A binder for this site on the Bacillota regulatory protein RecX had to cover a chemically mixed, largely helical surface. Leucine and aromatic side chains lay among acidic and basic ones, so burying the nonpolar groups risked stripping water from charges without offering them a partner. Structures and outcomes alike were computed, and every effect on binding should be read as a prediction.

Target sequence: MRYNREKKELTFDEAKDKALRLLEFRSHSERELSDKLKRAGAKEEDIDEILEFCRNYGFLDDRKYAIAKAKDLKNLKKYGKRRIKSELYSKGIDAEYVEEAVSYLDEDEEDMLLPLVEKRLKGDFEKKNIDKCIRYFMYRGYGFSDIKNCIDNIKEEYGE

Starting sequence of the 75-residue minibinder: MSEQRGRVAQAYIYHKVALAAKKTGSLDKEDIKKEAYEELLKFFLKANPDKDPEEVEKKLRKAFKKQVKRLKADQ

Predicted starting complex, target first:
């Protein structure tokens, strides 16, 4: 039985070409760029050199990446704080940068959540629908008590 | 726009210009352009799909000239 290996090893110049093209499209975390270069067939020594080059020129900056990404996840995806941290950890961001990035977010999470919960419930307060709503927002990183408070406020508005 | 993204673009153009000079054995702007320019143009048009193609190329021509001049000075 023969094993087919189709992955070609990149030269240093080819790996650097790919790194700079990727960074021109958008910013990356160091781990994200490293993983993409590995998948493309770059040698470990070359990846280390390319990462150092990018750091020295300011093309890679995990702190700035984390701050910008956290804002996007909150404002565009409407994620709660717990999910935002998980997303940043998955990009290889150090814990201190994760905590700093989240600390810059507005403390309006519950105010942002209320209209989202109301839209999701659509006035349907059956136990099945409430349970689905809670699971949906917990998955998006909101706390159970915050979700429940939103639901209780909405029920009071409709029940009176 | 982003100062970081502009510096990345310049670094990428310099990288391609330097490789073209090495490959052709020439520091002549026209030889380098013949070797590298079309690939660079295709890349920046793809990277900027929402921008006027003529403006993208105008910026590339300026940056390309700058990086060729930089390469000559680095020799």
């Amino acid at each position: 039985m023969r094993y087919n290996r189709e992955k070609k090893e990149l030269t240093f110049d080819e790996a650097k070409d790919k790194a700079l093209r990727l960074l021109e499209f958008r910013s990356h975390s160091e781990r994200e760029l490293s993983d993409k270069l590995k998948r493309a067939g770059a040698k470990e020594e070359d990846i280390d050199e390319i990462l150092e080059f990018c750091r020295n020129y300011g093309f890679l900056d995990d702190r700035k990446y984390a701050i910008a990404k956290a804002k996007d996840l909150k404002n565009l995806k409407k994620y709660g704080k717990r999910r935002i941290k998980s997303e940043l950890y998955s990009k290889g961001i150090d814990a201190e940068y994760v905590e700093e990035a989240v600390s810059y977010l507005d403390e309006d999470e519950e105010d942002m959540l209320l209209p989202l919960v109301e839209k999701r419930l659509k006035g349907d307060f059956e136990k099945k629908n409430i349970d689905k709503c809670i699971r949906y927002f917990m998955y998006r990183g909101y706390g159970f008590s915050d979700i429940k408070n939103c639901i209780d406020n909405i029920k009071e508005e409709y029940g009176e | 726009m982003s100062e970081q993204r502009g510096r990345v673009a310049q670094a990428y153009i310099y990288h391609k210009v330097a490789l073209a000079a090495k490959k052709t054995g020439s520091l002549d702007k026209e030889d380098i352009k013949k070797e590298a320019y079309e690939e660079l143009l295709k890349f920046f048009l793809k990277a900027n799909p929402d921008k006027d193609p003529e403006e993208v190329e105008k910026k590339l021509r300026k940056a390309f000239k700058k990086q060729v001049k930089r390469l000559k000075a680095d020799q």

The binder's first helix ran from target F59, past L23 and L20, to D13, while its second covered target R21, E24 and F25. Each trial applied swaps to the working design, the best binder up to that point.

## Trial 1

A11W+L19R+F43Y appeared severely detrimental to predicted binding. In the starting design, A11 had rested on target F59, L19 on D13, and F43 on R21, E24 and F25. Tryptophan may have crowded the first of these sites, but no reliable pose emerged to show it.

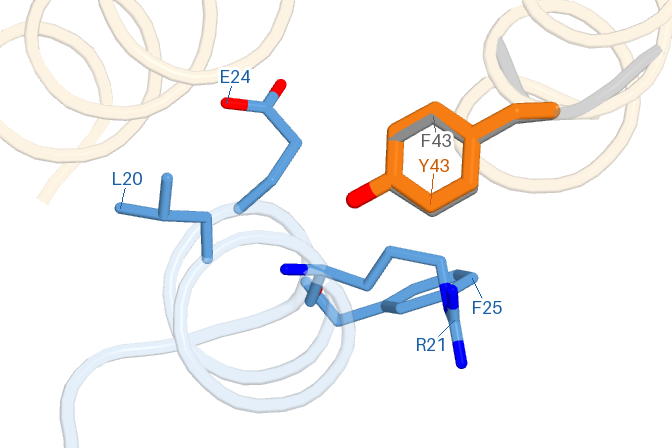
F43Y overlaid on the earlier pose near target R21, E24 and F25, with the old side chain gray, the new one orange and target residues blue. The close-ups each come from a single predicted structure, whose polar contacts are dashed; the description keeps to bonds found in a majority of the models.

## Trial 2

In the R7S+Y12L+K46F variant, the modeled association was far weaker than in the working design. The first helix gave up the arginine that hydrogen-bonded to the backbone of target Y57 and the ring that covered L20 and R21, while binder K46 had only grazed F25. The new placement was uncertain.

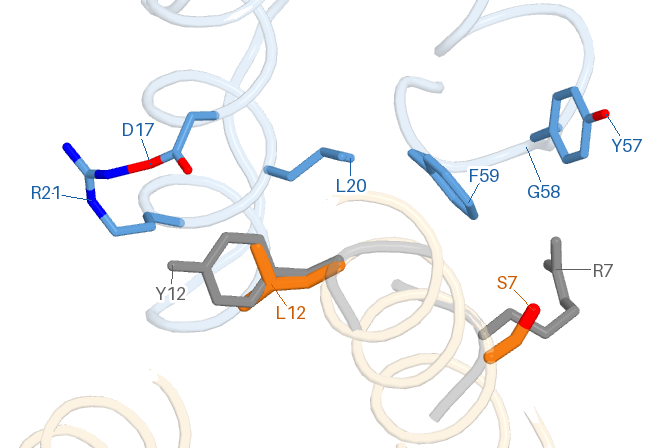
Y12L and R7S overlaid on the earlier pose near target L20, R21 and Y57.

## Trial 3

The binder with H15Y+A47L was expected to bind much less avidly. Binder H15 had nestled among target D13, K16, D17 and L20, hydrogen-bonding to the D13 backbone, and A47 had touched F25. Both replacements were bulkier, and the complex could not be modeled dependably.

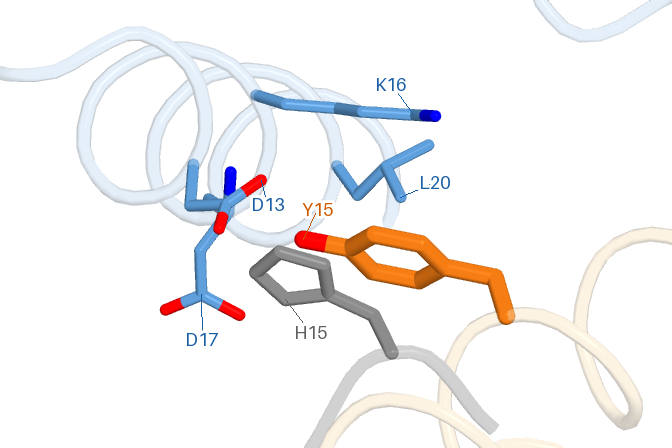
H15Y beside target D13, K16, D17 and L20.

## Trial 4

In simulations, R5Y+A9I+A11V bound far less favorably. It removed the salt bridge from binder R5 to target E24 and put branched side chains, which suit helices less well than alanine, beside E24 and F59. Without a trustworthy pose, these effects could not be separated.

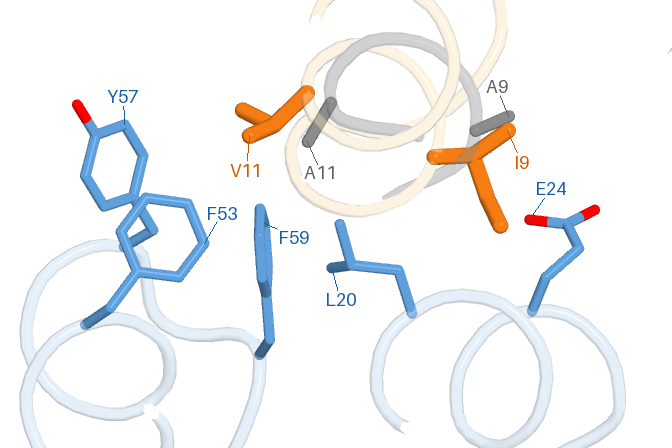
A9I and A11V overlaid on the earlier pose near target E24 and F59.

## Trial 5

R5K+A9S+F43V was predicted to reduce affinity sharply, and its docking was unresolved. Lysine kept the charge facing target E24, though with fewer hydrogen-bond donors, and serine added a hydroxyl nearby. Valine probably could not replace the second helix's ring over R21, E24 and F25.

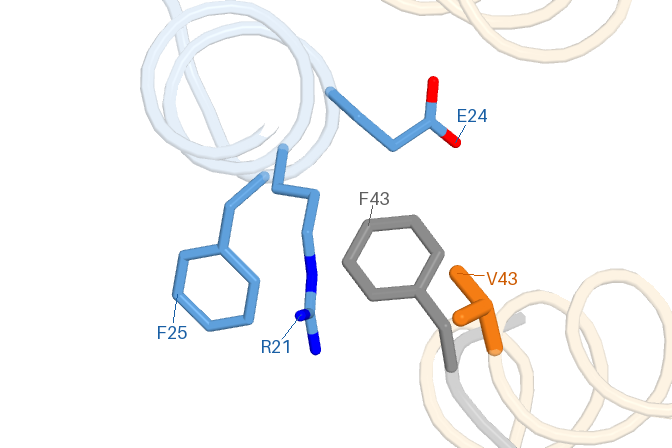
F43V beside target R21, E24 and F25.

## Trial 6

Y12F+A47R+N48Y made for a better predicted binder and became the working design. Binder F12 kept the packing on target L20 and R21. R47, where alanine had merely touched F25, added a salt bridge to E24 and a hydrogen bond to the F25 backbone. Y48 brought a previously idle loop position into a hydrogen bond with E24.

These new partners for the carboxylate plausibly outweighed the loss of its bonds to binder R5 and A9. Binder F43 also left F25, and binder K16 came near the like-charged target R21.

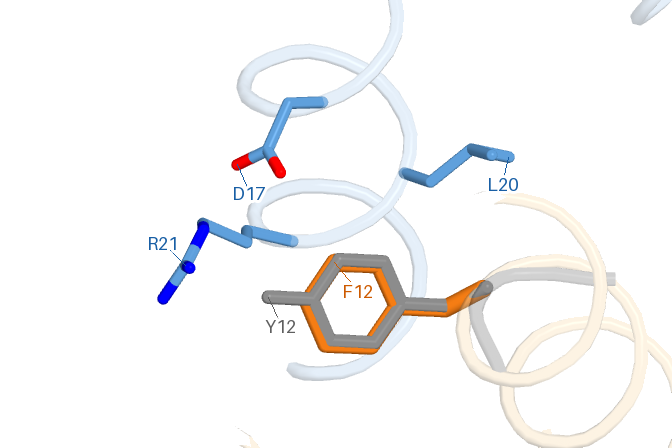
Y12F beside target D17, L20 and R21.

## Trial 7

V8I+K33E+F43Y appeared inconsequential for predicted binding and was not kept. Isoleucine covered target L23, E24 and F59 as valine had, and position 33 stayed outside the interface. Binder Y43 remained on R21 but traded packing on E24 for a hydrogen bond to it.

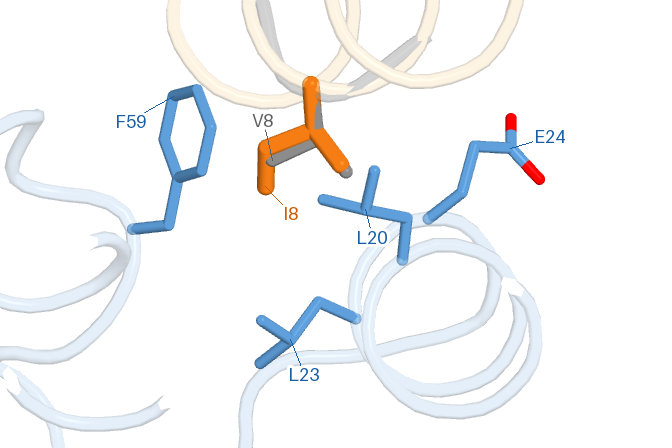
V8I beside target L20, L23, E24 and F59.

## Trial 8

In the L19V+F43Y variant, the computed association was stronger, and both swaps were carried forward. Binder V19 still touched target D13. Y43 hydrogen-bonded to E24 and this time also kept its packing on both R21 and E24, although binder R5 stopped packing on E24. That dual role may have helped, but the previous trial cautioned against crediting tyrosine alone.

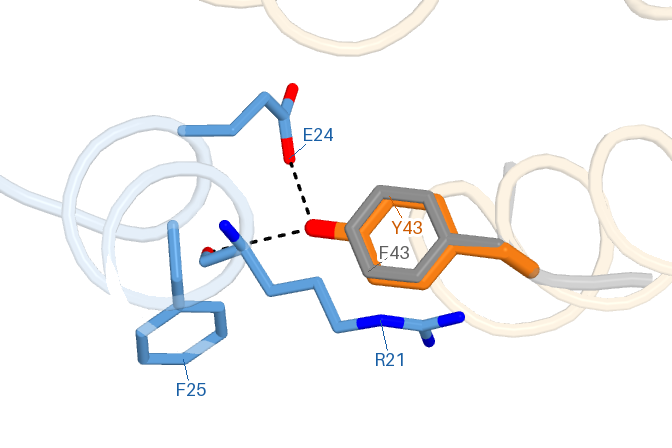
F43Y beside target R21, E24 and F25.

## Trial 9

The binder with F12S+R47L was expected to bind far less avidly. Serine scarcely reached target L20, which the ring had covered. Leucine still lay against E24 and F25 but could form neither the salt bridge nor the backbone hydrogen bonds, and binder Y48 also let go of E24. Nonpolar cover and charge pairing thus suffered together.

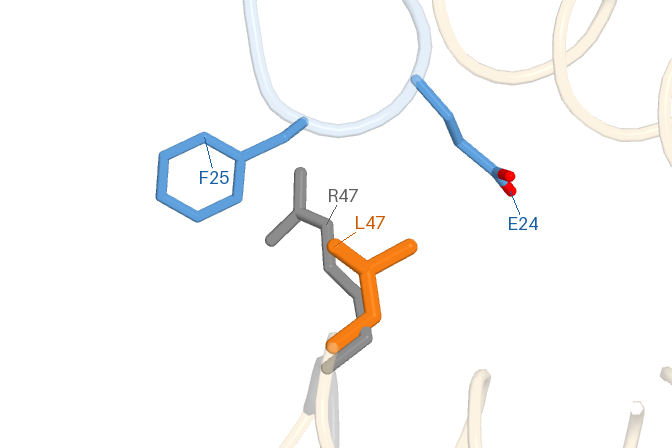
R47L beside target E24 and F25.

## Trial 10

In simulations, H15Y+Y43F+R47E bound much less favorably and found no dependable pose. It replaced the histidine bonded to the backbone of target D13 and D17, removed a hydroxyl donor to E24, and put an acid where arginine had paired with E24. Repulsion was a likely contributor.

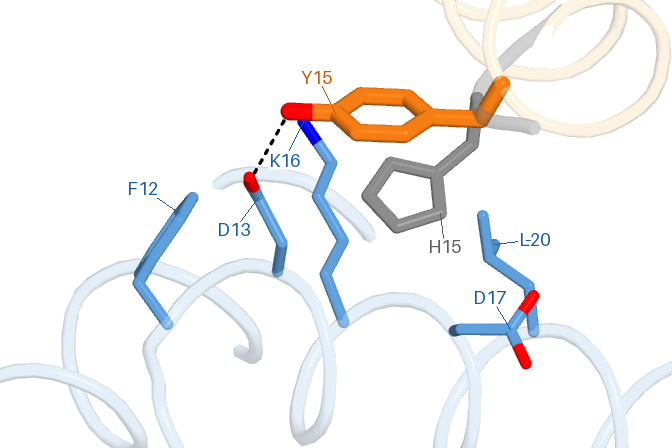
H15Y beside target D13, K16, D17 and L20.

## Trial 11

V8I+V19A+Y43F was predicted to lower affinity greatly. Binder I8 preserved valine's contacts, but A19 fell short of target D13 and F43 could not hydrogen-bond to E24. R5 also lost its bond to the F25 backbone, and R47 its packing on E24. New contacts from binder A9 and F44 to E24 apparently did not compensate.

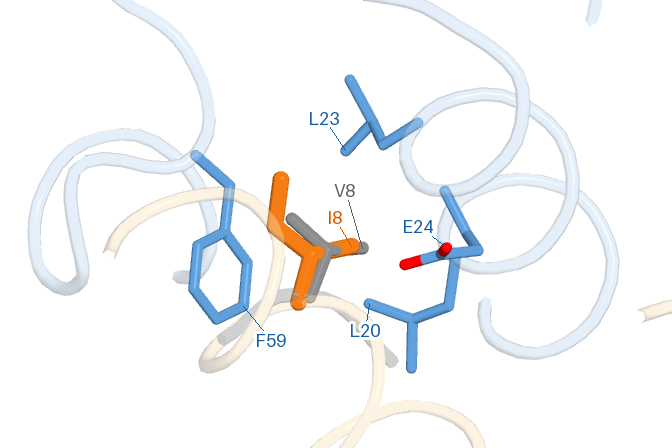
V8I beside target L20, L23, E24 and F59.

## Trial 12

Q4Y+A9Y+H15Y made for a far worse predicted binder. Y4 exchanged a backbone hydrogen bond to target G58 for bonds to L23 and F59, while Y9 only brushed E24. Y15 bonded to D13 but no longer to the D17 backbone. Binder V19 and K22 lost hold of D13, and R7 of F59, suggesting that the larger rings disturbed the seating of the first helix.

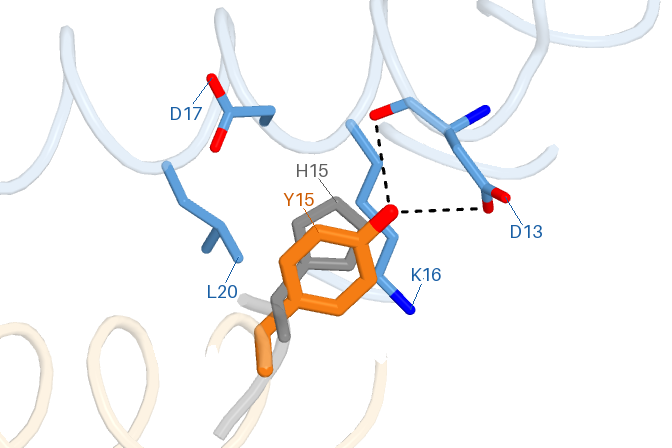
H15Y beside target D13, K16, D17 and L20.

## Trial 13

Q4I+V8E+H15M appeared highly detrimental to predicted binding, leaving the pose uncertain. Isoleucine and methionine lacked the polar groups that had engaged the target backbone at G58, D13 and D17. Glutamate brought a charge to the nonpolar L23 and F59, next to acidic E24.

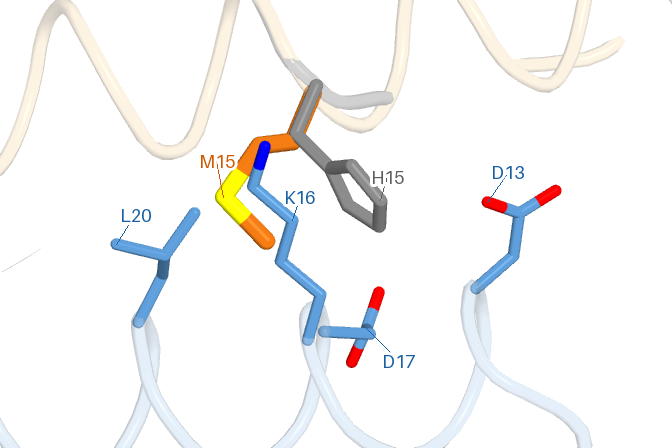
H15M overlaid on the earlier pose near target D13, K16, D17 and L20.

## Trial 14

In the V8I+A11K+E39D variant, the modeled association was far weaker. Binder I8 kept its partners, and K11 reached beyond target F59 to Y57. The shorter D39 escaped the like charge of D17 but forfeited a salt bridge to R21. Binder R7 also left F59, and R5 and R47 released the F25 backbone, so the losses probably exceeded the gains.

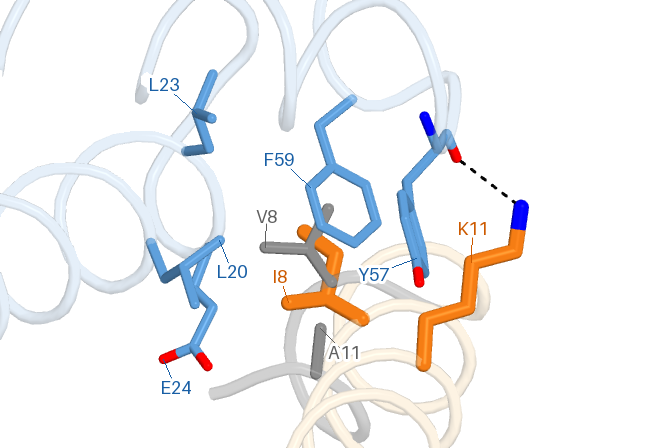
V8I and A11K beside target L23, E24, Y57 and F59.

## Trial 15

The binder with A9L+R47Q was expected to bind much less avidly. Leucine, like alanine, hardly met target E24. Neutral glutamine only skimmed E24 and F25, without arginine's salt bridge or backbone bonds, and binder Y43 stopped packing on E24. A restored salt bridge from binder R5 to E24 seemed an insufficient substitute.

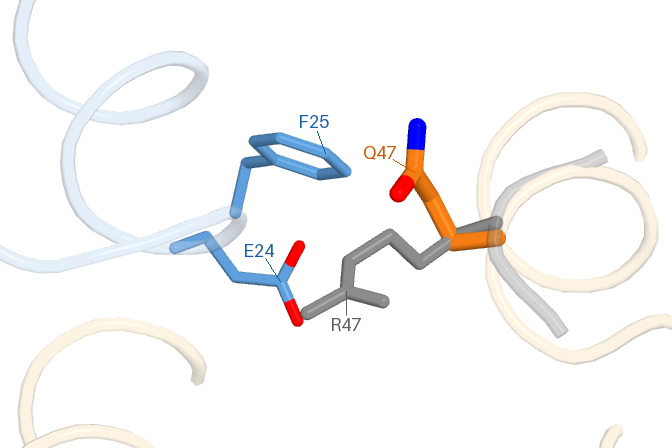
R47Q beside target E24 and F25.

## Trial 16

In simulations, A9T+R47Q bound far less favorably than the working design. Both new side chains hydrogen-bonded to target E24, but the salt bridge and the grip on F25 from position 47 were gone. With the preceding trial, this suggested that neutral donors could not stand in for that arginine.

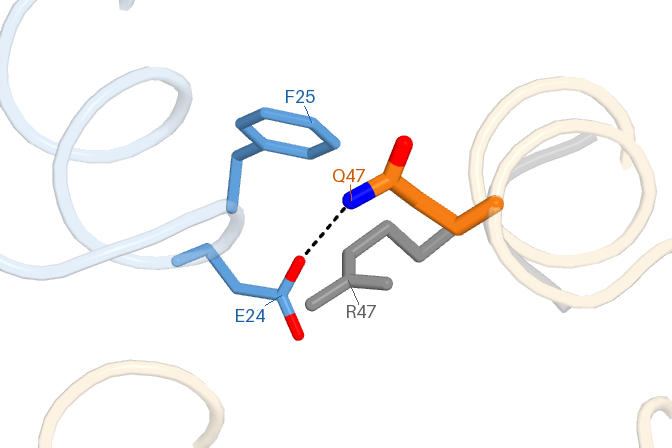
R47Q beside target E24 and F25.

## Trial 17

Y43S+R47H was predicted to cut affinity steeply and gave no credible pose. Serine lacked the ring that had lain on target R21 and E24, and histidine is shorter than arginine and mostly uncharged. The second helix probably lost two of its holds on E24 at once.

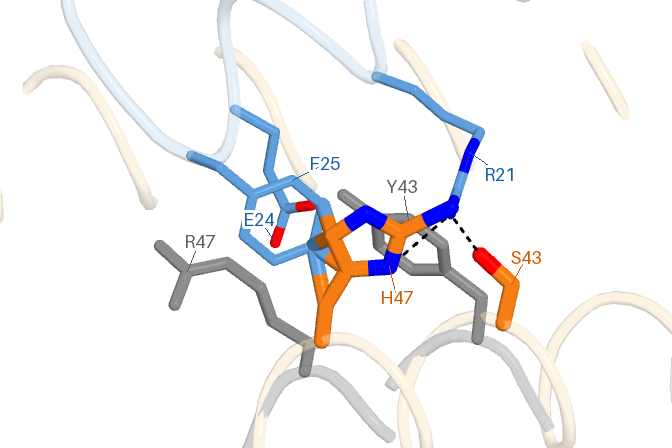
R47H and Y43S beside target R21, E24 and F25.

## Trial 18

V8I+H15F+K69D made for a much poorer predicted binder. Binder I8 kept its contacts, and position 69, in the third helix, had none before or after. F15 packed on the same target residues as histidine but could not hydrogen-bond to the D13 and D17 backbone. This was the likeliest cause, though it was not isolated.

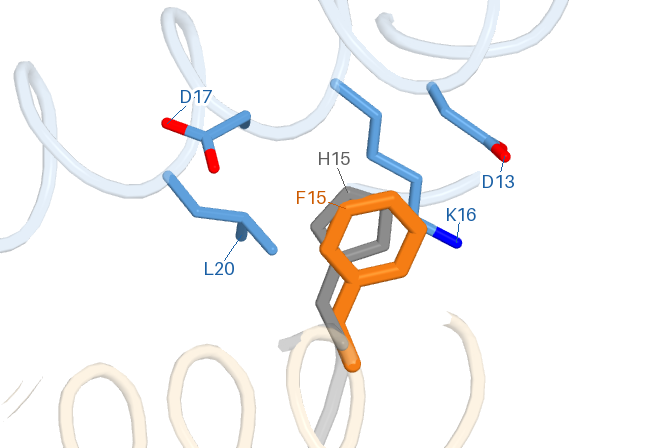
H15F beside target D13, K16, D17 and L20.

## Trial 19

R7H+V8E appeared detrimental to predicted binding, though less drastically than the other losses. Binder H7 lost the bond to the target Y57 backbone and barely reached F59. E8 retained valine's neighbors, presumably at the cost of burying an acid near E24. Binder Q4 and R5 also lost their backbone bonds to G58 and F25.

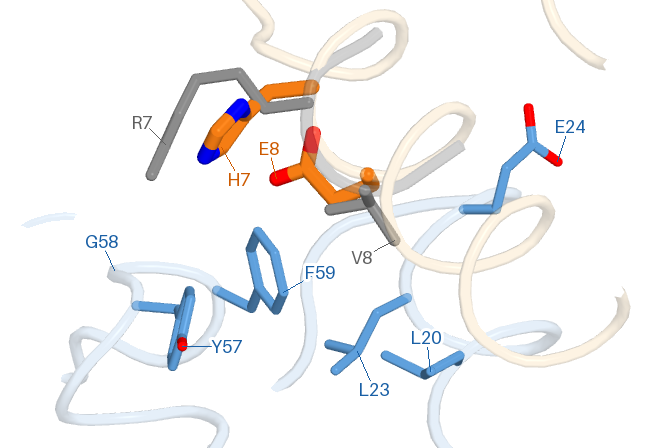
V8E and R7H beside target L23, E24, Y57 and F59.

## The final design and the target's preferences

The best design was that of trial 8, carrying Y12F+L19V+F43Y+A47R+N48Y. It was predicted to bind far better than the starting design, with a confidently modeled interface.

Final sequence: MSEQRGRVAQAFIYHKVAVAAKKTGSLDKEDIKKEAYEELLKYFLKRYPDKDPEEVEKKLRKAFKKQVKRLKADQ

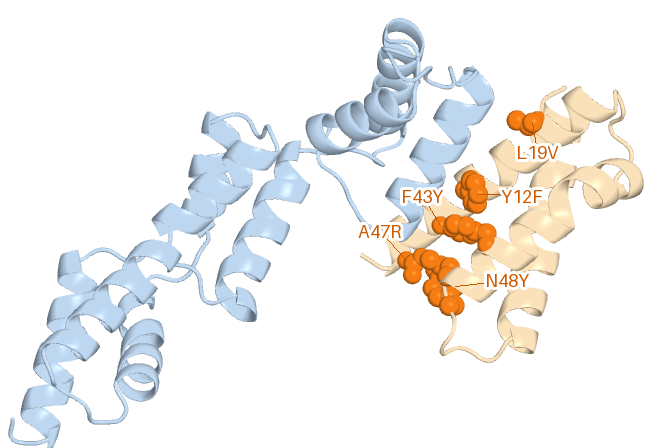
The final complex, with the target pale blue, the binder pale orange and side chains that differ from the start shown as orange spheres.

Because swaps always came in groups, preferences at single positions remained inferences. Along the first helix, the predictions favored valine at 8 and alanine at 11 against target F59, a ring at 12 over L20 and R21, and valine at 19 against D13. Polar side chains fastened this helix to the target backbone: Q4 to G58, R5 to F25, R7 to Y57, and H15 to D13 and D17. Binder K16, K22 and E39 paired with target D17, D13 and R21, respectively.

Around target E24, the predictions favored arginine at 47, supplying charge, packing and backbone bonds together, flanked by tyrosine donors at 43 and 48. They disfavored variants that replaced R47, H15 or R7, gave up the rings at 12 or 43, enlarged the alanines at 9 or 11, or brought an acid to position 8 or 47.